Edits to an antibody Fv against a DUF3805 domain-containing protein from Eubacteriales

Target sequence: MQQNHNGYLNYELPESWCAEENEDQLVLYNPNGEGAMVLSFFNVLSNEMSLEEQIIVMAKKFLDKNAIKLKGSLILVNTEEGKTVLYGEGTTCDAWFMKLWLVAKKRKIVFATYESEQKTDEIKICDSIVNSFCFVYGNF

Starting Fv, numbered sequentially along each chain: VH: QVQLQQSAAELARPGASVKMSCKASGYSSARYLTHWIKQRPGQGLEWIGYIFLRFGMKEYNQKFRDKTTLTADKSSSTAYMQLSSLTSEDSAVYYCARSESRTGPIEYWGQGTLVTVSA VL: QAVVTQESALTTSPGETVTLTCRSSTGAITTSNYANWVQEKPDHLFTGLIGGTSNRVPGVPARFSGSLIGDKAALTITGAQTEDEAIYFCALRINAIIVFGGGTKLTVL

Predicted structure:
């Protein structure tokens, strides 16, 4: 089911999943499930570095600040729809599973995380939600 | 060691509101989940809902949605539950309990807060 | 609304093995119900024992174990002790909410 967040992002959310605002973040989860996604929203205001460089810096700062132990490497992909996607998996300091995605196009960035006690099949659903992201553009 | 300290007993009249607290000590972060549970005299336990600070989300048993408001203060490690529009059916002991996740054990329980609603 | 049913009372003796059960009105209990077991001792002293069907809370004695038996969740006390005399509640996640059973009073004579 298609959803719109504050005229910023369109995304597809499964019927069994709920969306809840918490301050400046959007929380996506299945009430009968195990983990949750958290989405944070950013606008690019500077041309000091490329969009790719900026999301890599954001991801590395996040991993360091939150003591996330990355499993393998961050992976950068450019989609046919013109989105730049950086993603990776890791372990939190309290031993939870985490996956992160930074999805960017033009001047918008969505930073998404999913956390659960152990890796779950909900990750496939999370990947589908992230793949459905469509930024809404108008007057900034 | 984890300990949950709940606020003192409340005596209230019908139609009033009460707000009780549950303060945790011994936790290293504010990433826990706080459950609230009702026990009436001679009755079993009823789950009211939780507030999960890790994700900043709440869930309510539908039976209690219009009765209760769950909040928390991360800086003081304190969770709150407010009961509104009190009736005699709200007279009970209310427990807070903590867990690390939605799927794990409900590990540590507070001592309970007695609410008595009388005319 | 789902109803979770437990034995009202059970009696055992020190050293015996006793099994408490938990049944759901909605069907067979599975690992997706994340069964919890909670002990209530006199003066309303509540302690978590088991979550996620079989995961023992740290510090809970090894004689307490959780499992699924047939369509039910089960708490087994292997070698019951006099201090195990208590009321035991199960709790299940059913349709996004947690539902407690009525509790089983265990007497150890």
């Amino acid at each position: 089911m298609q959803q719109n967040h504050n005229g910023y992002l369109n995304y597809e959310l499964p019927e069994s999943w709920c969306a809840e605002e918490n301050e400046d973040q959007l929380v996506l989860y299945n009430p009968n499930g195990e983990g949750a996604m958290v989405l944070s929203f950013f606008n690019v205001l500077s041309n000091e570095m490329s969009l790719e460089e900026q999301i890599i810096v954001m991801a590395k700062k996040f991993l360091d600040k939150n003591a996330i132990k990355l499993k393998g490497s961050l992976i950068l992909v450019n989609t046919e729809e013109g989105k730049t996607v950086l993603y990776g998996e890791g372990t939190t300091c309290d031993a939870w599973f985490m996956k992160l995605w930074l999805v960017a196009k033009k001047r918008k960035i969505v930073f998404a995380t999913y956390e659960s006690e152990q890796k779950t099949d909900e990750i496939k659903i999370c990947d589908s939600i992230v793949n459905s992201f469509c930024f809404v553009y108008g007057n900034f | 060691q984890v300990q949950l300290q709940q606020s003192a007993a409340e005596l209230a009249r019908p139609g009033a509101s009460v707000k009780m607290s549950c303060k945790a000590s011994g936790y290293s972060s504010a990433r826990y989940l706080t459950h609230w549970i009702k026990q009436r005299p001679g009755q079993g336990l009823e789950w009211i809902g939780y507030i999960f600070l890790r994700f900043g989300m709440k869930e309510y048993n539908q039976k209690f949605r219009d009765k209760t408001t769950l909040t928390a203060d991360k800086s003081s490690s304190t969770a709150y539950m407010q009961l509104s529009s009190l009736t005699s059916e709200d007279s009970a002991v209310y427990y807070c309990a903590r867990s690390e996740s939605r799927t794990g054990p409900i590990e540590y329980w507070g001592q309970g807060t007695l609410v008595t609603v009388s005319a | 609304q789902a109803v979770v049913t437990q034995e009202s009372a059970l009696t055992t003796s020190p050293g015996e093995t006793v099994t408490l059960t938990c049944r759901s009105s909605t069907g067979a209990i599975t690992t997706s119900n994340y069964a919890n077991w909670v002990q209530e001792k006199p003066d309303h002293l509540f302690t978590g024992l088991i979550g996620g069907t079989s995961n023992r809370v740290p510090g809970v004695p090894a004689r307490f174990s959780g499992s699924l038996i047939g369509d039910k969740a089960a708490l087994t006390i292997t070698g019951a002790q006099t201090e195990d005399e208590a009321i035991y509640f199960c709790a299940l996640r059913i349709n996004a909410i947690i539902v407690f059973g009525g509790g089983t009073k265990l007497t150890v004579l």

Every structure and binding effect described here is computed rather than measured.

1. Upon VH Arg54→Pro/VH Glu59→Ile/VL Arg93→Tyr, the complex is predicted to form far less readily than with the starting Fv, which remains the parent. In the parent, VH Arg54 makes salt bridges to target Asp94 and Glu115, VH Glu59 hydrogen-bonds to target Tyr29, and VL Arg93 bonds to the target backbone at Asn32 and Gly33. The variant has no reliable placement, so these polar links may matter, but their shares cannot be separated.

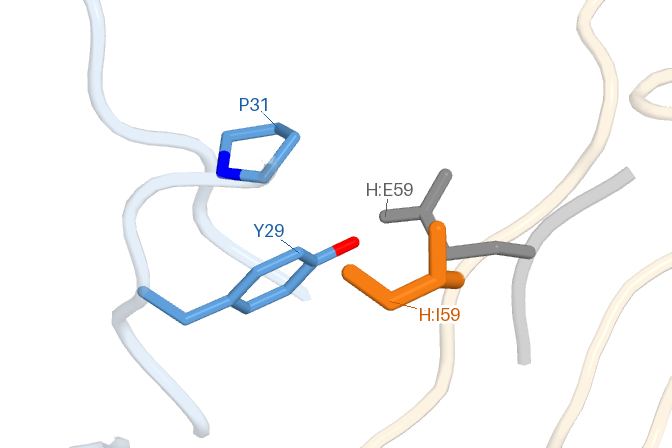
VH Glu59→Ile beside target Tyr29 and Pro31, with the old side chain gray, the new one orange and target residues blue. Each close-up shows one of several predicted models, with close polar atoms joined by dashes; a bond that most other predictions lack is treated as absent in the text.

2. In comparison to the parent, the binder carrying VH Phe55→Tyr/VH Thr103→Lys/VL Arg93→Ile shows a large loss of predicted affinity and is set aside. No dependable complex emerges. The edits add a hydroxyl where VH Phe55 rests against target Ala36, Trp96 and Glu115, replace the threonine that bonds to target Glu117, and again remove the VL arginine. Any of these could be responsible.

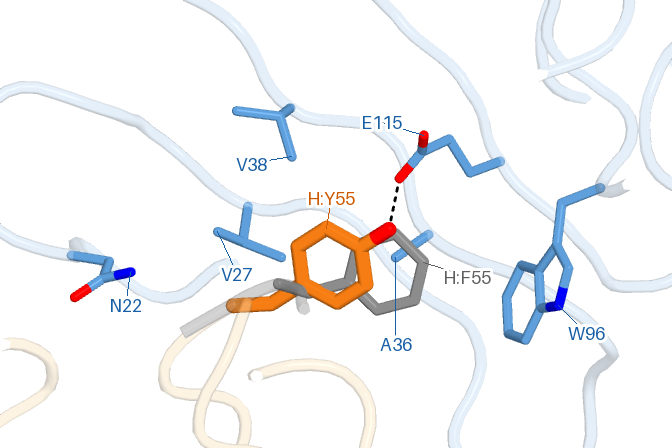
VH Phe55→Tyr with target Ala36, Val38, Trp96 and Glu115.

3. If VH Met57→Ile/VL Tyr34→Leu is engineered into this binder, the target is expected to find it a tighter partner, and this design becomes the parent. VH Met57 lies against target Tyr29, while the branched isoleucine also reaches Val27, plausibly covering this nonpolar strand surface better. VL Leu34 gives up the tyrosine's hydrogen bond to target Glu34. The bonds from VH Arg102 to target Gly33 and from VH Thr103 to target Glu117 also lapse, so the pair of edits succeeds despite polar losses.

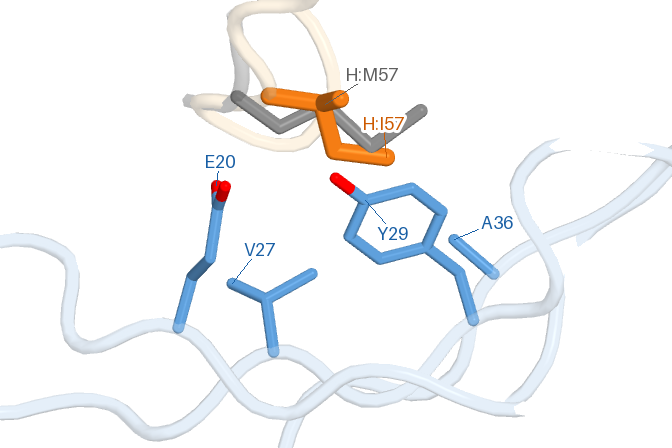
VH Met57→Ile with target Val27, Tyr29 and Ala36.

4. Predicted binding strength for the VH Arg31→His/VH Thr103→Lys variant is lower than for the parent, and neither edit is kept. VH Arg31, which pairs with target Asp94 and Glu115 in the starting Fv, has no lasting contact in this parent, and neither does the histidine. VH Lys103 gains a salt bridge to target Glu34, but neighbouring VH Arg102 loses its hold on Glu34 and trades a backbone bond at Pro31 for one at Gly33. That disturbance may outweigh the new charge pair.

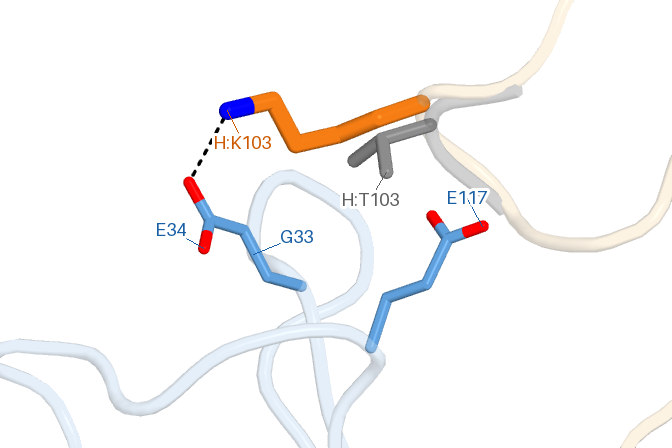
VH Thr103→Lys with target Gly33, Glu34 and Glu117.

5. The computed binding call for VH Arg31→His/VH Glu100→Arg/VL Ile97→Thr is a gain, and all three edits pass into the new parent. VH Glu100 sits close to the like charge of target Glu117, whereas arginine forms a salt bridge there and bonds to the Asp94 backbone. VH His31 now hydrogen-bonds to target Asp94 and Glu115 and leans on Trp96. The same histidine is idle in design 4, so the charge reversal may help seat it. VH Ser29 and VH Phe52 pick up target Asp94 and Trp96 respectively, while VH Arg54 lets go of both and VH Phe55 leaves Trp96. VL position 97 stays clear of the target.

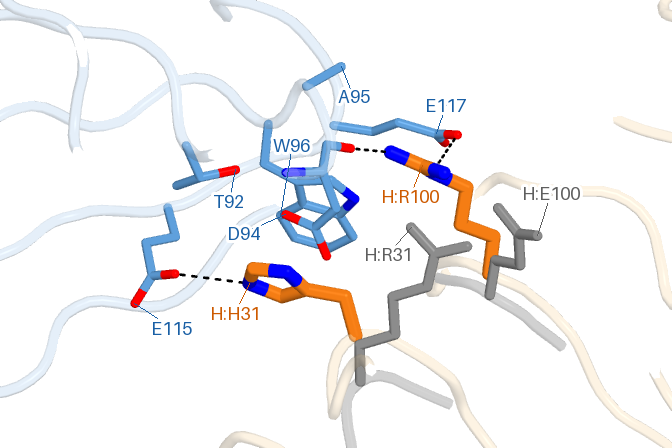
VH Arg31→His/VH Glu100→Arg with target Asp94, Trp96, Glu115 and Glu117.

6. Upon VH Phe55→Leu/VH Glu59→Ser/VH Arg100→Tyr, the modelled complex forms far less readily, and the parent stands. The Fv binds in a different orientation. VH Leu55 retains target Val38 and Glu115 but not Ala36, VH Ser59 lacks the bond to target Tyr29, and VH Tyr100 lies against target Pro31 instead of Asp94 and Glu117. Losing both an aromatic ring and a well-placed charge may be what unseats it.

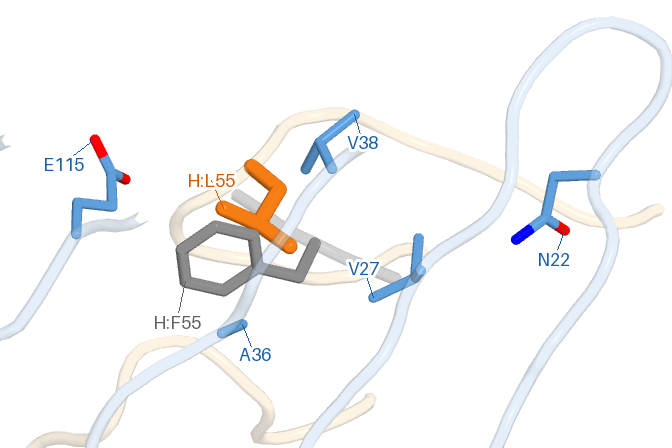
VH Phe55→Leu with target Ala36, Val38 and Glu115.

7. Relative to the parent, the binder carrying VH Gly56→Ser/VH Arg102→Leu shows a steep drop in predicted affinity and is discarded. VH Arg102 hydrogen-bonds to the target backbone at Asn30, Pro31 and Gly35, which a leucine side chain cannot do. The Fv shifts, leaving the leucine against target Glu20. VH Gly56 only grazes target Asn22 and the serine holds nothing, so the arginine is the likelier cause, although replacing glycine may also strain the loop.

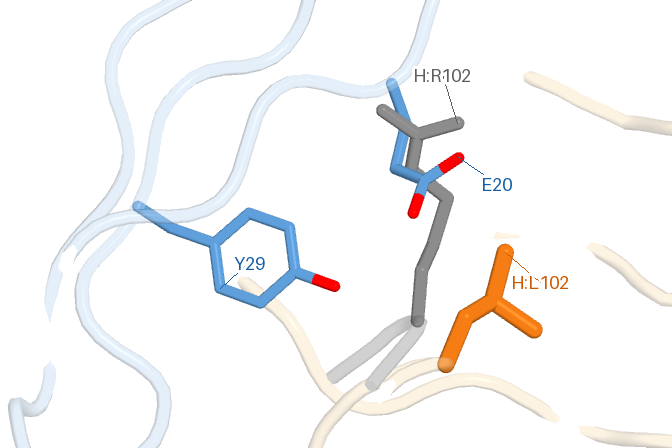
VH Arg102→Leu with target Glu20 and Tyr29, the old binder overlaid on the new pose.

8. With VH Ser29→Gly/VL Ile98→Trp engineered in, the target is predicted to find the binder a tighter partner, making this the parent. Glycine gives up the serine's hydrogen bond to target Asp94, but VH Tyr27 and the VH Ala30 backbone now bond to that residue, and VH His31 reaches target Thr92. A more flexible CDR-H1 may settle better around Asp94, even as VH Arg100 loses its salt bridge to target Glu117. VL position 98 does not engage the target before or after, so contacts do not explain any contribution from the tryptophan.

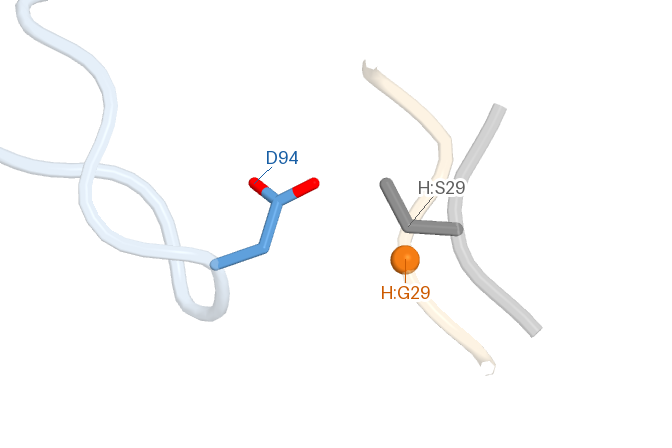
VH Ser29→Gly beside target Asp94.

9. Modelled binding strength for the VH Arg54→Ser/VL Arg93→Ser variant seems far lower than for the parent, which is retained. The variant finds no trustworthy binding position. Serine is uncharged and probably too short to replace either the VH Arg54 salt bridge to target Glu115 or the VL Arg93 bonds to the target backbone at Asn32 and Gly33. As in design 1, both arginines go together, so neither is singled out.

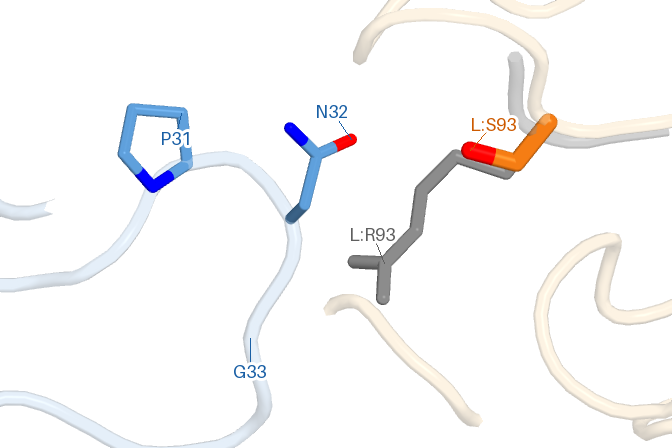
VL Arg93→Ser with target Pro31, Asn32 and Gly33, the variant overlaid on the parent's pose.

10. The predicted binding call for VH Ile57→Tyr/VH Arg102→Asn is a large loss, and the parent is unchanged. In a rearranged complex, VH Tyr57 keeps target Val27, leaves Tyr29 and spreads over Glu20, Glu21, Asn22 and Gln25. VH Asn102 bonds to target Glu20 rather than the loop from Asn30 to Gly35. The tyrosine's broader contact does not compensate, and a short polar side chain seems no substitute for arginine's reach.

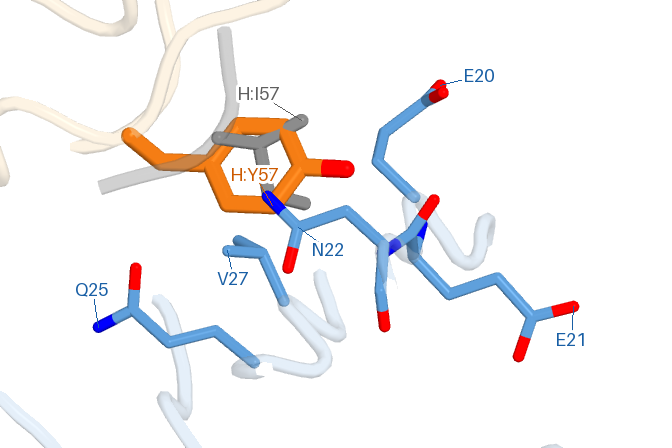
VH Ile57→Tyr with target Glu20, Glu21, Asn22, Gln25 and Val27, the old binder overlaid on the new pose.

11. Upon VH His31→Asn/VH Arg100→Leu/VL Asn95→His, the complex is expected to form much less readily, so none of the edits is kept. The variant's placement is too uncertain to read. In the parent, VH His31 bonds to target Asp94 and Glu115 while its ring meets Thr92 and Trp96, and VH Arg100 bonds to the Asp94 backbone. Their removal is a likelier cause than the edit at VL Asn95, which only brushes target Asn32.

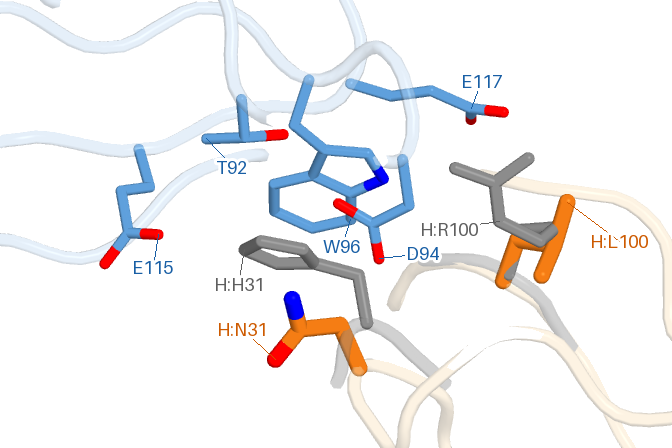
VH His31→Asn/VH Arg100→Leu with target Thr92, Asp94, Trp96, Glu115 and Glu117, the variant overlaid on the parent's pose.

12. Compared with the parent, the binder carrying VH Ile57→Gly/VH Arg102→Gly shows a severe loss of computed affinity and is dropped. The nonpolar contact with target Val27 and Tyr29 disappears, as does the arginine's grip on the target loop. In the altered orientation, the glycines make only backbone bonds, to target Gln25 and Tyr29 respectively. Every replacement of VH Arg102 so far accompanies a displaced Fv, suggesting that it fixes the orientation.

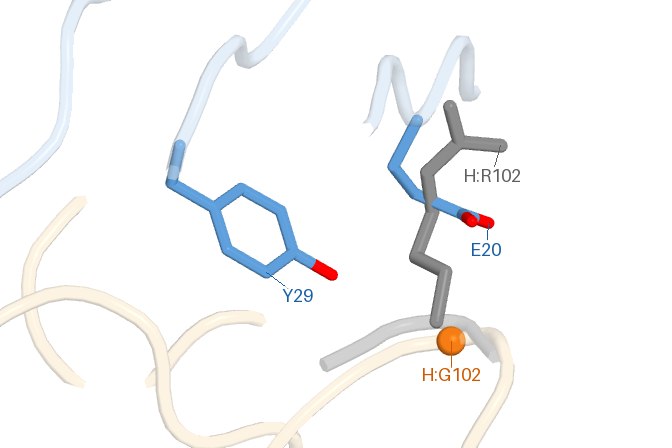
VH Arg102→Gly with target Glu20 and Tyr29, the old binder overlaid on the new pose.

13. If VH Phe55→Lys/VL Ala96→Val is introduced, the target is predicted to find the binder a far looser partner, and the parent stays. Lysine gains a salt bridge to target Glu115 but abandons Ala36, Val38 and Trp96, apparently a poor trade on this largely nonpolar patch. VL Val96 keeps the alanine's contacts with target Pro31 and Asn32 and presses further against Asn32, though VL Arg93 loses its bond to target Gly33. VH Arg100 regains its salt bridge to target Glu117 without rescuing the design.

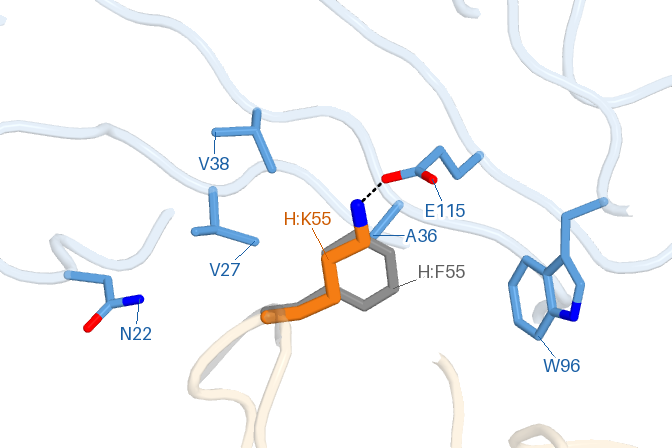
VH Phe55→Lys with target Ala36, Val38, Trp96 and Glu115.

14. Computed binding strength for the VH Tyr27→Met/VH Gly29→Leu/VL Arg93→Lys variant is lower than for the parent, so it goes no further. Methionine lacks the hydroxyl that bonds to target Asp94, and the leucine, like the glycine, only skims that residue. VL Lys93 bonds to the target backbone at Pro31 instead of Asn32 and Gly33. The loss is milder than in other designs that replace VL Arg93, perhaps because a long, positive hydrogen-bond donor remains, though the accompanying edits differ.

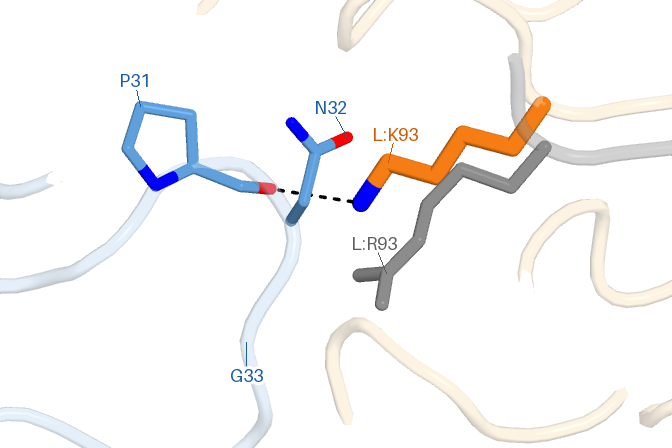
VL Arg93→Lys with target Pro31, Asn32 and Gly33.

15. The modelled binding call for VH Phe52→Lys/VH Gly56→Asn is a large loss, leaving the parent in place. VH Phe52 rests against target Trp96, whereas lysine makes only glancing contact with Trp96 and Glu34. VH Asn56 adds nothing firm near target Asn22. VH Tyr27 and the VH His31 backbone also lose their bonds to target Asp94, so the aromatic contact may help hold CDR-H1 in position.

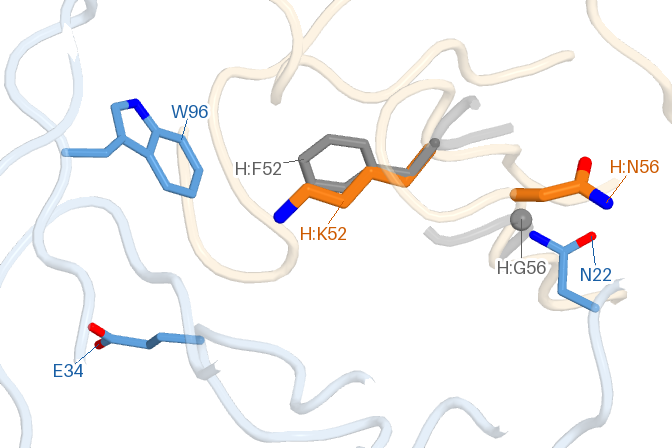
VH Phe52→Lys/VH Gly56→Asn with target Asn22, Glu34 and Trp96.

16. Upon VH Ala30→Gly/VH Thr103→Glu, the complex is predicted to form far less readily, and the edits are not kept. VH Glu103 still lies against target Glu34 but brings a negative charge close to Glu117, which probably repels it. VH Gly30 loses the backbone bond to target Asp94, and the bonds to that residue from VH Tyr27 and the VH His31 backbone go too. VH Arg54 recovers target Asp94 and Trp96, which does not make up the difference.

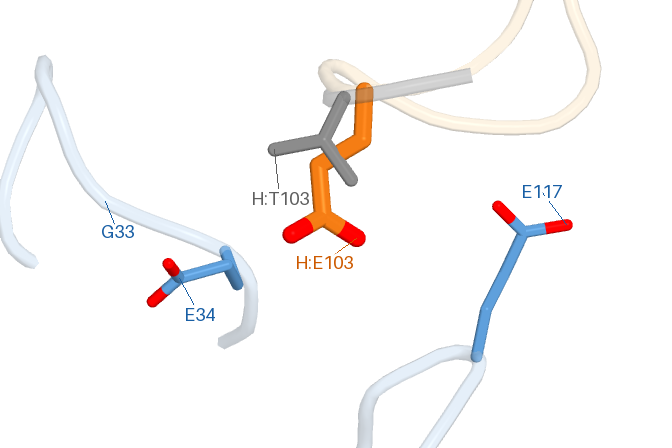
VH Thr103→Glu with target Gly33, Glu34 and Glu117.

17. In comparison to the parent, the binder carrying VH Thr103→Lys/VL Arg93→Leu/VL Asn95→Asp shows a large loss of predicted affinity and is set aside. VH Lys103 again forms a salt bridge to target Glu34 and adds a bond to the Asn32 backbone. However, neither new VL residue holds the target, and the backbones of VH Ala30 and VH His31 release target Asp94. The lysine apparently cannot offset the lost VL Arg93 bonds.

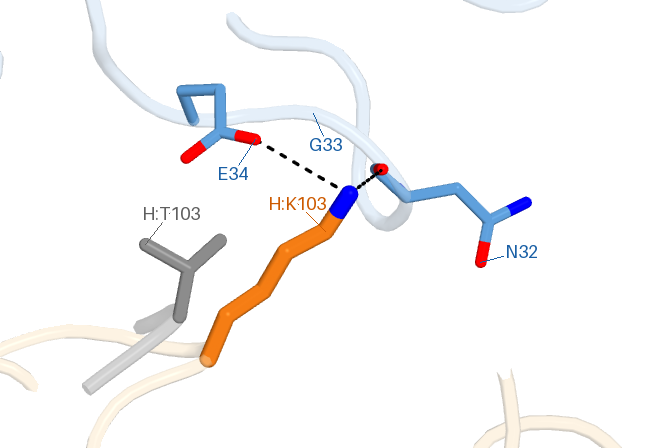
VH Thr103→Lys with target Asn32, Gly33 and Glu34.

Design 8 is the best overall, with a confidently modelled interface and far stronger predicted binding than the starting Fv. It carries VH Ser29→Gly/VH Arg31→His/VH Met57→Ile/VH Glu100→Arg/VL Tyr34→Leu/VL Ile97→Thr/VL Ile98→Trp.

Final sequence: VH: QVQLQQSAAELARPGASVKMSCKASGYSGAHYLTHWIKQRPGQGLEWIGYIFLRFGIKEYNQKFRDKTTLTADKSSSTAYMQLSSLTSEDSAVYYCARSRSRTGPIEYWGQGTLVTVSA VL: QAVVTQESALTTSPGETVTLTCRSSTGAITTSNLANWVQEKPDHLFTGLIGGTSNRVPGVPARFSGSLIGDKAALTITGAQTEDEAIYFCALRINATWVFGGGTKLTVL

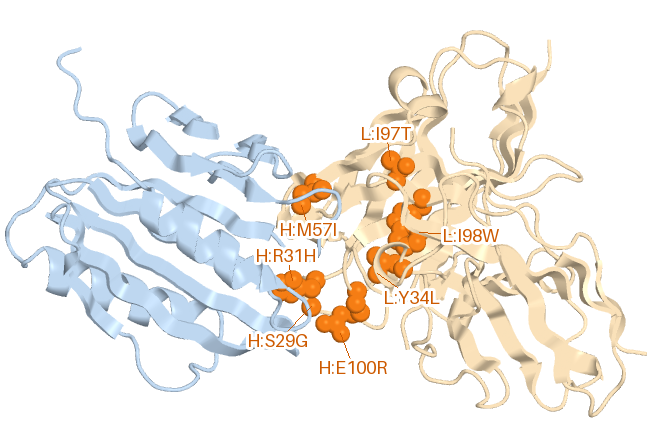
The whole final complex, with the target pale blue, the binder pale orange and side chains that differ from the start as orange spheres.

The predictions favor a binder that serves three parts of this target, although no edit is tested alone. The target loop from Asn30 to Gly35 wants long hydrogen-bond donors for its backbone, supplied by VH Arg102 and VL Arg93, with VL Ala96 against Pro31 and Asn32. The acidic group of Asp94, Glu115 and Glu117 wants donors and positive charge: VH Tyr27, the VH Ala30 backbone, VH His31, VH Arg54, VH Ser101 and VH Arg100, with glycine at VH 29 possibly helping the fit. The strand surface wants nonpolar side chains, with VH Phe52 against Trp96, VH Phe55 across Ala36, Val38 and Trp96, and VH Ile57 over Val27 and Tyr29.

The predictions disfavor acidic side chains near target Glu117, shorter or neutral replacements for the interface arginines, and lysine in place of either phenylalanine. They also favor the small, neutral VH Thr103 beside target Glu34. Although the site is acidic, no design that adds a lysine improves on its parent, even when it gains a salt bridge, so positive charge appears useful only where it preserves the backbone bonds and aromatic contacts around it.